# Shaping a minibinder for a mussel perlucin-like protein

Target, a perlucin-like protein from Mytilus californianus (possibly a single domain of it): MFSSDALSWYLAESSCRGHGARLAEVTTKAQSDYLISMVKILKNGHEYWLGGRDDIIEGTWQWASSDRVFTYTAWGPSNPSNSGGNEDCLHLHDFGSDGIKWNDILCQRAMKFICEKQLDSDNSEIIG

Starting binder, 63 residues: NSSTFVIEAIKVWKDGKLVGKKEVPITESEVEDENHPLVKFVNEMLEKYKGEPIMFEPLVVEQ

The predicted pose of the binder on its target:
Amino acid sequence: MFSSDALSWYLAESSCRGHGARLAEVTTKAQSDYLISMVKILKNGHEYWLGGRDDIIEGTWQWASSDRVFTYTAWGPSNPSNSGGNEDCLHLHDFGSDGIKWNDILCQRAMKFICEKQLDSDNSEIIG
Amino acid sequence: NSSTFVIEAIKVWKDGKLVGKKEVPITESEVEDENHPLVKFVNEMLEKYKGEPIMFEPLVVEQ
């Protein structure tokens, strides 16, 4: 789900939880590609919060809801920059010819956001 | 080549209620076509609900 309104990262996460969702955690290229296509359709800006932060363990990017450290990444050129100090949050950003990629910015900045609903998970033993 | 996705529909939600829906498939190559019916639908919803929080929910199918 893609918001039309802009909120700080924390308020955006709270809004997603109010919809039975969380800020999107992007773990595959296929997921990344469909998010970017939807952002292009919306055309009201290409700046959207995602569920990643680097301030839980300073300098370590992880997904806030799942507590997993990043494995898949789609950082734009020269990113992450940590330009926001200790409170950097992940967002989609339009890098022009380099495309829509990941950037880090101050978490208190207001930005549109992407929610994902969690699928029912099978708690059975994972094989493989 | 292979894995491509299709956005089959977009739902629009306001205050937990469905306020709009358009079921027209759109592919990655079409997303920048401002004349595509789904792109036009999104723009219409943004204008209709300007200044009001709404949520866009795509239905996505991997091809």
């Amino acid at each position: 789900m893609f918001s039309s309104d802009a909120l700080s990262w924390y308020l955006a996460e709270s809004s997603c939880r109010g919809h039975g969702a969380r800020l999107a955690e992007v773990t595959t290229k296929a997921q990344s590609d469909y998010l970017i296509s939807m952002v292009k359709i919306l055309k009201n800006g290409h700046e959207y919060w995602l569920g990643g932060r680097d301030d839980i363990i300073e300098g370590t990017w992880q997904w806030a809801s799942s507590d997993r450290v990043f494995t898949y990444t789609a950082w734009g050129p020269s990113n992450p920059s940590n330009s926001g100090g200790n409170e950097d949050c992940l967002h989609l950003h339009d890098f022009g010819s380099d495309g829509i990629k990941w950037n880090d910015i101050l978490c208190q900045r207001a930005m549109k956001f992407i929610c994902e609903k969690q699928l029912d998970s099978d708690n059975s033993e994972i094989i493989g | 080549n292979s894995s491509t996705f299709v956005i089959e529909a977009i739902k629009v939600w306001k205050d937990g209620k469905l306020v709009g829906k358009k079921e027209v498939p759109i592919t990655e190559s079409e997303v920048e076509d401002e004349n595509h019916p789904l792109v036009k639908f999104v723009n219409e919803m943004l204008e209709k609900y300007k200044g009001e929080p709404i949520m866009f929910e795509p239905l996505v199918v991997e091809q």

The starting design covered two neighbouring parts of the target. Binder residues 52 to 58, a loop running into the third strand, lay along the target's N-terminal residues M1 to D5. Mostly hydrophobic binder side chains also met the target helix bearing D33, Y34, S37, M38, K40, I41 and L42.

All structures and binding outcomes here were computed, and none was measured by experiment. Each round edited the best design so far, called the parent sequence, and was compared with it. Edited positions always belong to the binder.

## Along the target helix

Round 1 combined I10H, V39M and P58Y. I10 had rested on target M38, P58 on target F2 and M38, and V39 had grazed target I41 and K43. The variant came out far behind in the prediction, with no reliable bound structure. A polar histidine and a bulky tyrosine may have disrupted the close hydrophobic fit around target M38.

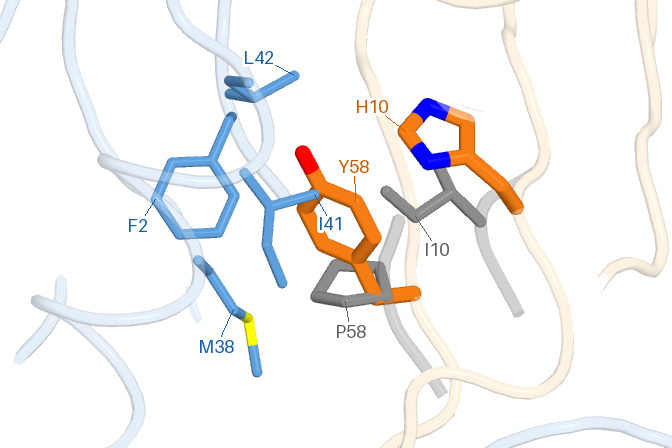
P58Y and I10H near target F2, M38, I41 and L42, with old side chains gray, new ones orange and target residues blue. These views use one predicted model apiece and draw its polar contacts as dashes; the discussion ignores those that don't recur across predictions.

Round 2 made T4S, at a loop position without lasting target contact, and N43Q, where the binder's helix brushed target L42. The pair outperformed the parent sequence in silico and replaced it. S4 of the binder still made no steady contact, but Q43 hydrogen-bonded to the backbone of target I41 and L42. Glutamine's extra methylene probably brought its amide within reach.

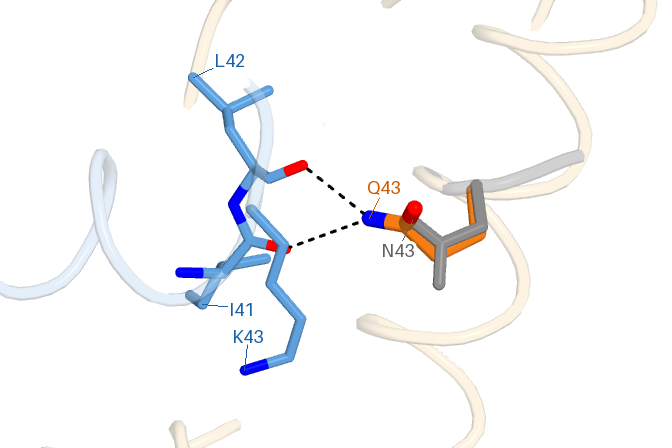
N43Q beside target I41, L42 and K43.

Round 3 tried Q43R, L59E and V60L. Q43 had supplied those hydrogen bonds, L59 had no steady partner, and V60 lay on target Y34. The set was inferior by the score. L60 kept its contact and E59 found none, while R43 merely grazed target K43. Binder E34 gained contact with that lysine, but V42 lost target I41. Losing the glutamine's bonds was a plausible cause.

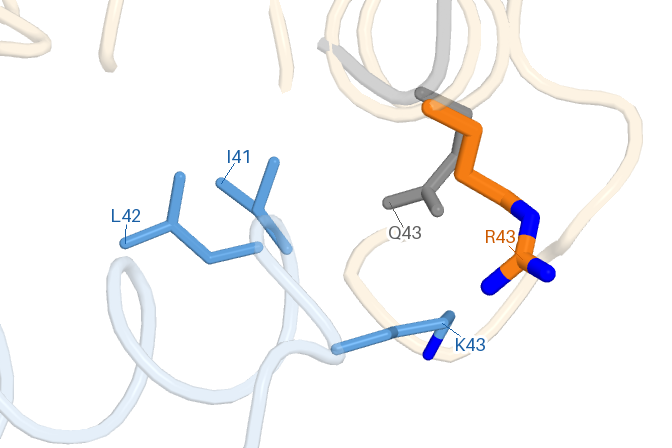
Q43R beside target I41, L42 and K43.

In round 4, V42F, Q43M and F56D altered three residues that met target L42. V42 and Q43 also reached target I41, and F56 paired its backbone with target F2. These edits were expected to hurt greatly, and no dependable complex emerged. Added bulk, a missing amide and a charge against a hydrophobic surface could each have contributed.

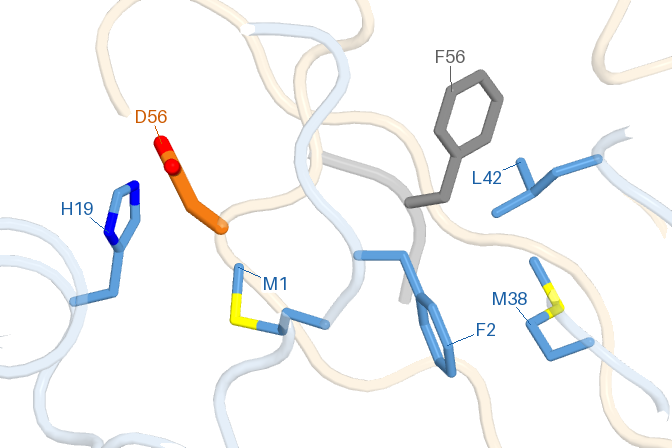
F56D, overlaid on the earlier design's pose, near target F2, M38 and L42.

Round 5 paired V31T with V61I. V31 had nestled against target S37, K40 and I41, whereas V61 had no regular contact. The variant underperformed in silico. T31 no longer touched target K40, and Q43 lost its bond to target I41. Threonine resembles valine in shape, so its polar hydroxyl may have been what suited this spot less.

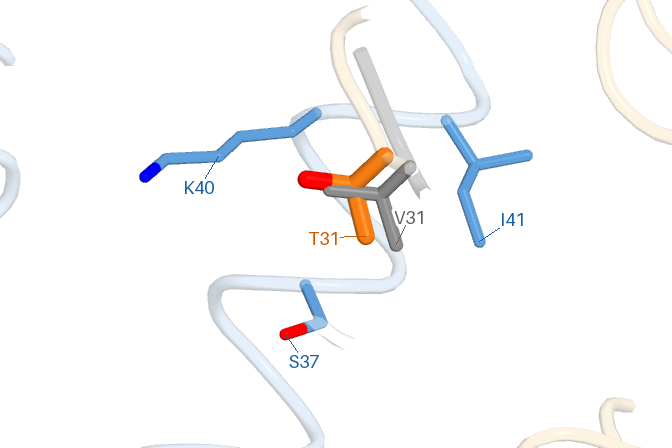
V31T against target S37, K40 and I41.

## The third strand and the target's N-terminus

Round 6 introduced I54K, E57Y and E62Y. I54 had hydrogen-bonded to target S4 through its backbone, E57 lay against target M1, and E62 had no steady partner. The trio came out ahead in the prediction and became the parent sequence. K54 preserved the backbone bonds, Y57 touched target M1 and I126, and Y62 settled on target A30, Q31 and Y34. The broad ring at 62 extended the interface and may explain the gain, although no edit was tested alone.

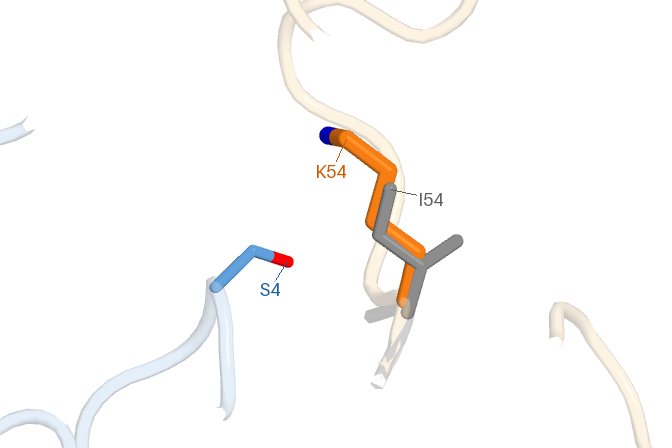
I54K beside target S4.

Round 7 brought S2P, M55R and L59E. Binder S2 had no stable contact, M55 lay across target M1, F2 and S3, and L59 skimmed target I126 and I127. The result was superior by the score, and all three edits were carried forward. R55 retained target M1 and S3 and formed a salt bridge with target D5, while P2 and E59 had no steady partners. Arginine offered both an aliphatic stem for packing and a positive tip, a possible but unproven source of the advantage.

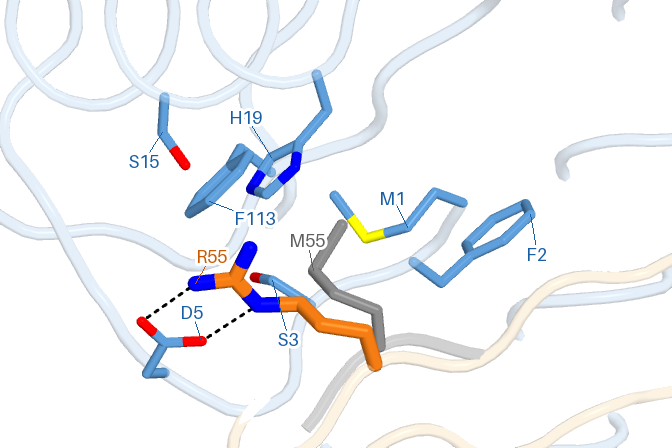
M55R near target M1, F2, S3 and D5.

Round 8 tested K54V and F56N. Their backbones had paired with target S4 and F2 respectively, and the F56 ring rested on target L42. The variant underperformed badly in silico and yielded no trustworthy pose. Since the similarly branched isoleucine had been accommodated at 54, loss of the ring was the likelier cause.

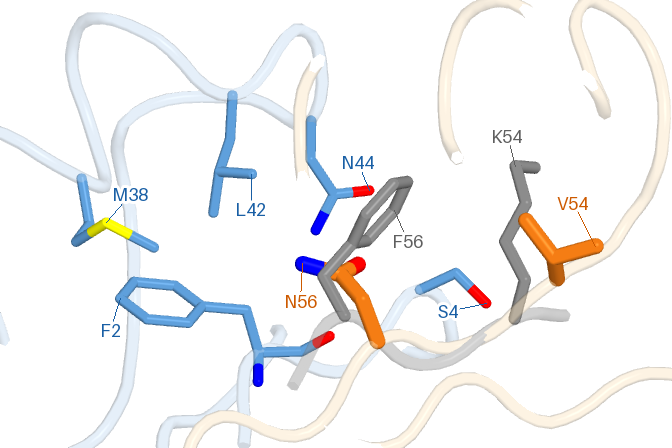
K54V and F56N near target F2, S4, M38 and L42.

Round 9 joined F5H to R55K. F5 had covered target D33, Y34 and S37, and R55 held the bridge to target D5. The prediction put the pair far behind. H5 made no steady contact, K55 lay on target M1 and H19 without the bridge, and Y62 lost target A30 and Q31. The smaller, more polar ring at 5 may have loosened the binder's hold on the helix.

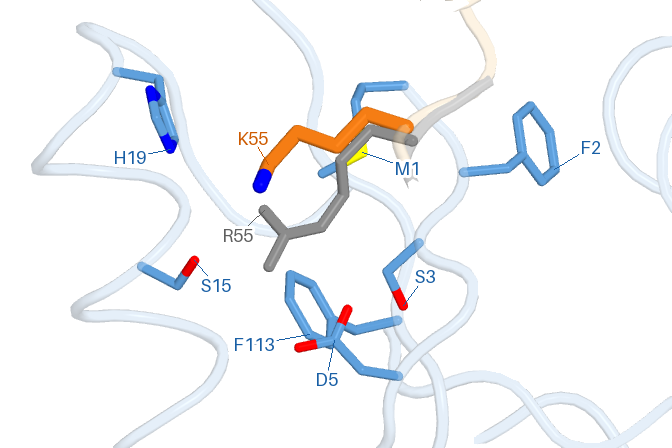
R55K near target M1, S3, D5 and H19.

Round 10 made F5R, V42L and K54R, where the old residues had touched target D33, Y34 and S37, target I41 and L42, and target S4, respectively. The combination was far inferior by the score, with no credible bound arrangement. Arginine might have paired with target D33, but probably could not replace phenylalanine's flat hydrophobic face. The other edits may also have cost something.

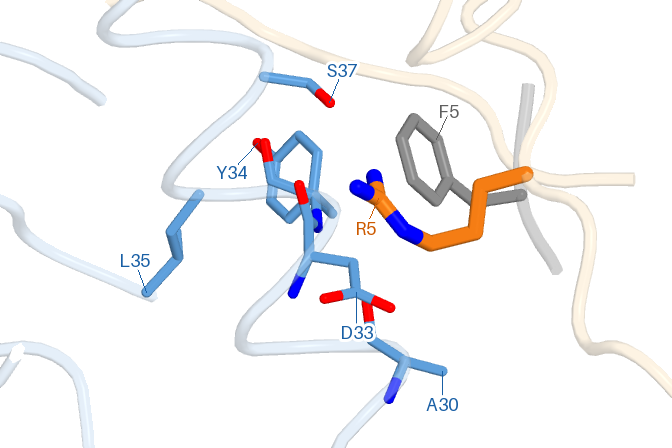
F5R, overlaid on the earlier design's pose, near target D33, Y34 and S37.

## The helix face and the neighbouring strand

Round 11 comprised I10L, E34R and Y62K. I10 had contacted target M38, E34 had grazed target K43, and Y62 covered target A30, Q31 and Y34. The edits were expected to hurt severely, and the model could not place the binder with confidence. Besides removing a ring, they put a positive charge near a target lysine, and either could have mattered.

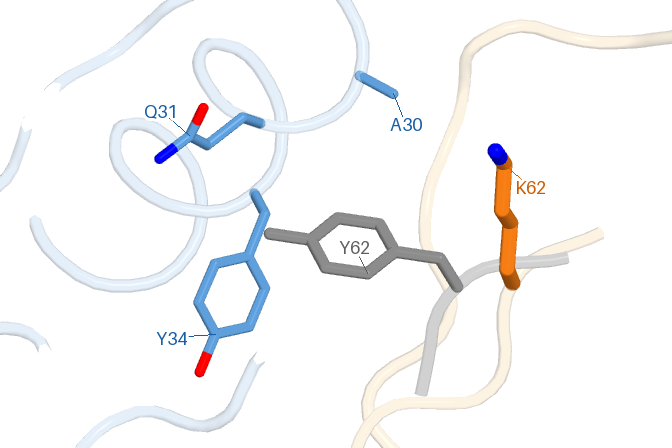
Y62K near target A30, Q31 and Y34.

Round 12 combined E28I, F56T and Y62K. E28 had sat near the like charge of target D33, F56 on target L42, and Y62 at the start of the target helix. This variant fell far behind in the prediction and lacked a reliable pose. Any relief of repulsion was presumably outweighed by losing two aromatic side chains.

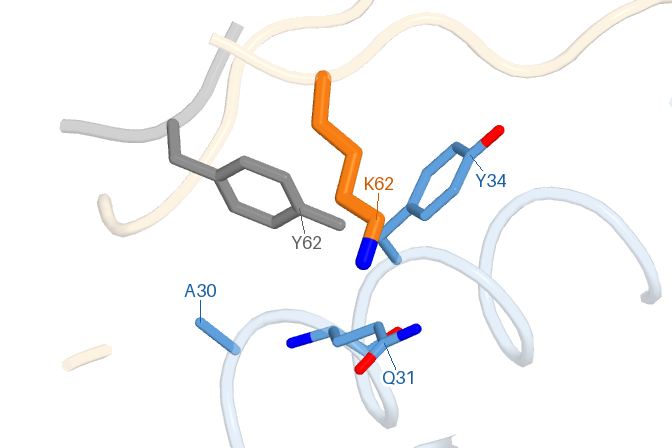
Y62K, overlaid on the earlier design's pose, near target A30, Q31 and Y34.

Round 13 rewrote consecutive residues with K54E, R55I and F56L. Together the originals had engaged target M1 through D5, with F56 also on target L42. The design underperformed heavily in silico. The bonds to target S4 and the salt bridge vanished, and F5 lost target Y34 and S37. L56 still touched target L42, but its backbone paired with target M1 instead of F2, suggesting that the strand had slipped out of register.

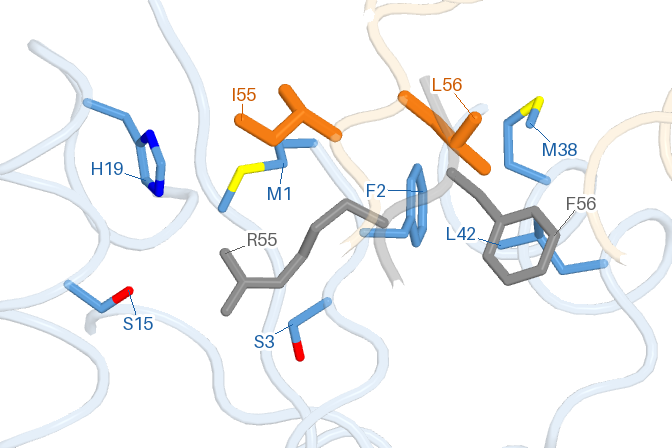
R55I and F56L near target M1, F2, H19 and L42.

Round 14 applied E34A, L46H and R55Q. E34 had brushed target K43, L46 lay on target L42 and N44, and R55 bridged to target D5. The variant was about level by the score, so the parent sequence stayed. H46 hydrogen-bonded to the backbone of target L42 as Q43 lost its own bond there, and Q55 kept only target M1. The salt bridge was apparently dispensable, or its loss was offset.

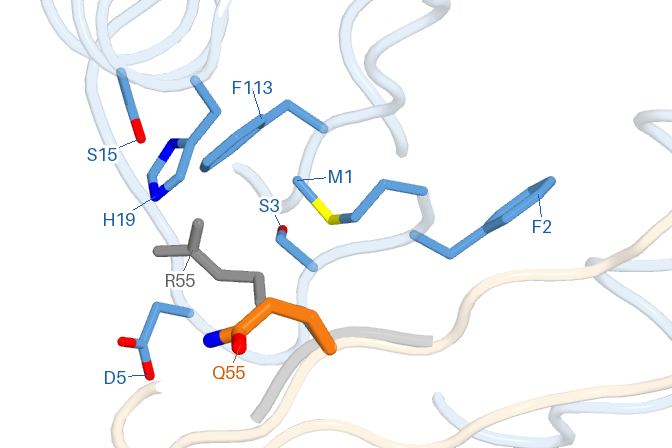
R55Q near target M1, S3 and D5.

Round 15 made E59L, at a position without steady contact, and Y62E, replacing the ring on target A30, Q31 and Y34. The pair was far inferior by the score. L59 found no lasting partner, and E62 only skimmed target A30 and G128. Both edits restored starting residues, and the lost tyrosine packing was the more visible explanation.

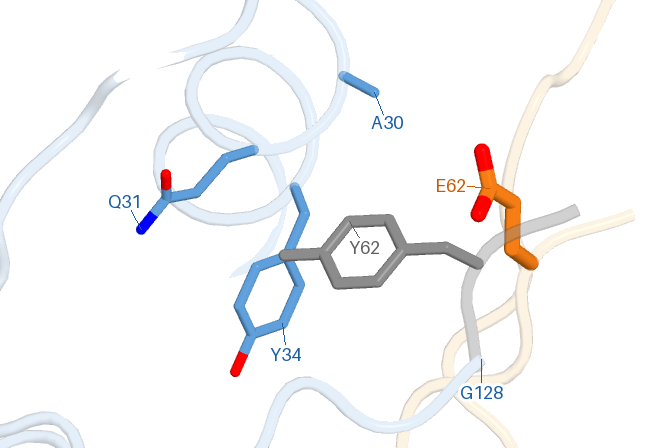
Y62E near target A30, Q31, Y34 and G128.

## The binder's loops and adjoining contacts

Round 16 changed three charged residues through E28A, E32Q and R55K. E28 had been close to target D33, while E32 and R55 formed salt bridges with target K40 and D5. The variant roughly tied in silico and was not adopted. Both bridges disappeared, as did the like-charge pairing, and K55 touched target M1 and hydrogen-bonded to target H19. These effects may have been small or may have cancelled. Tolerance of K55 here pointed to F5H as the main problem in round 9.

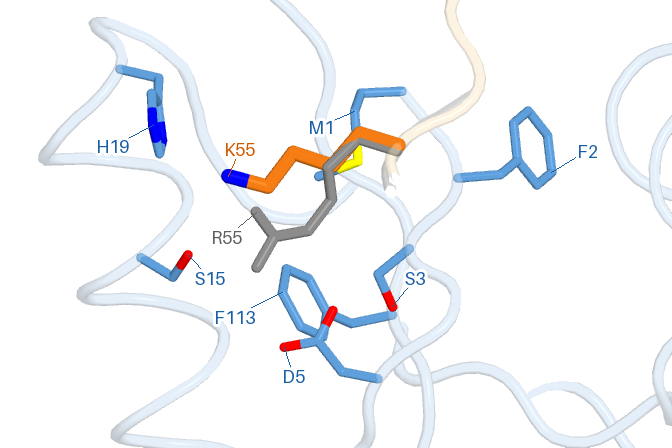
R55K near target M1, D5 and H19.

Round 17 tried S4A, E32L and E52M. Binder S4 had grazed target A30 and D33, E32 paired with target K40, and E52 lightly touched target S4. The set was expected to hurt greatly, and no convincing complex formed in the model. The contacts did not explain this well, since the bridge to target K40 had just been lost at no net cost.

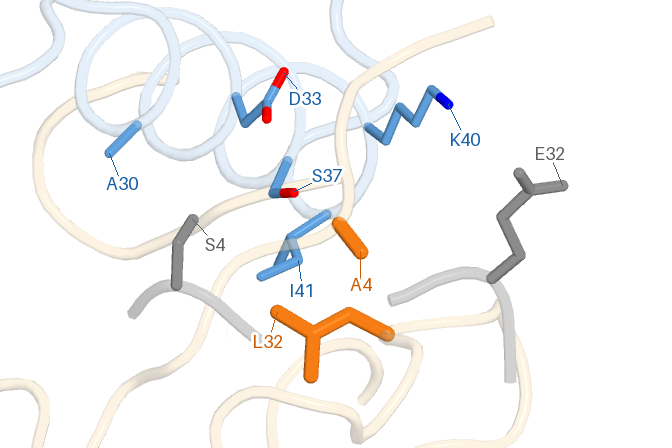
E32L and S4A, overlaid on the earlier design's pose, near target A30, D33 and K40.

Round 18 paired I26F with P58I. I26 had leaned on target I41, and P58 sat among target F2, Y34 and M38. The variant came out far behind in the prediction, without a dependable pose. Both replacements were hydrophobic but larger, so crowding or loss of proline's backbone constraint may have been responsible.

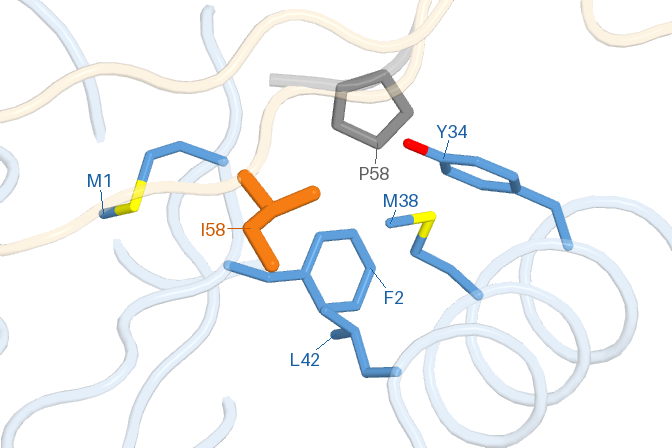
P58I, overlaid on the earlier design's pose, near target F2, Y34 and M38.

Round 19 introduced V39R, V42L and V60W. V39 had touched target I41, V42 target I41 and L42, and V60 target Y34. The design underperformed by a wide margin in silico and had no reliable placement. Enlarging three compact side chains, and giving one a charge, probably overfilled the interface.

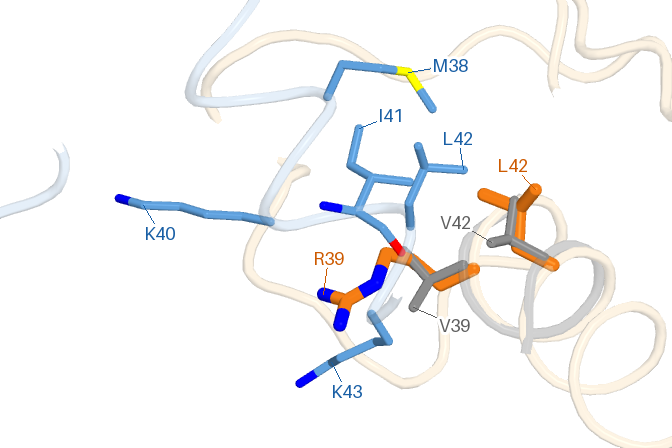
V39R and V42L near target M38, K40, I41, L42 and K43.

## What this target wants from a binder

The best design overall came from round 7 and carried S2P, T4S, N43Q, I54K, M55R, E57Y, L59E and E62Y. It was far superior to the start by the score, with a confidently predicted interface.

Final binder: NPSSFVIEAIKVWKDGKLVGKKEVPITESEVEDENHPLVKFVQEMLEKYKGEPKRFYPEVVYQ

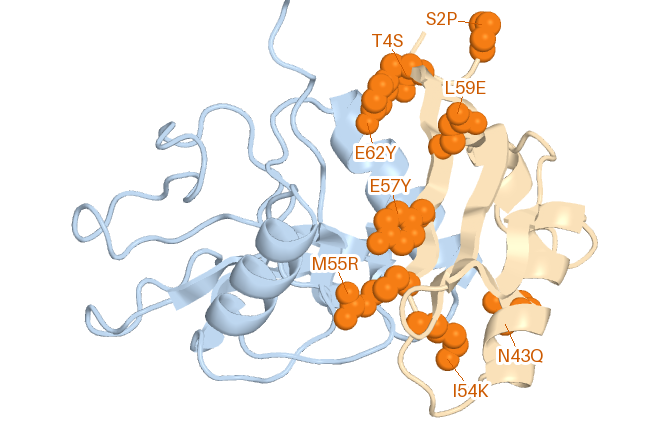
The final complex, with the target pale blue, the binder pale orange and side chains that differ from the start as orange spheres.

The predictions favored a binder that paired its backbone with target F2 and S4, through positions 56 and 54, while covering the target helix with well-fitted hydrophobic groups. Aromatic rings were preferred at three positions: F5 on target D33, Y34 and S37, F56 on target L42, and Y62 on target A30, Q31 and Y34. Compact P58 and V60, along with I10, suited the surface around target Y34 and M38. I26, V31, V39 and V42 suited the surface around target I41.

Among polar residues, the predictions favored glutamine at 43, which reached the backbone of target I41 and L42. Position 55 accepted arginine, lysine or glutamine, and the salt bridges to target D5 and K40 appeared negotiable.

The changes to avoid, by the same predictions, were replacing those three rings, enlarging the compact side chains, and putting polar groups into the hydrophobic contacts. Because edits always came in groups, these preferences remained inferences about individual positions.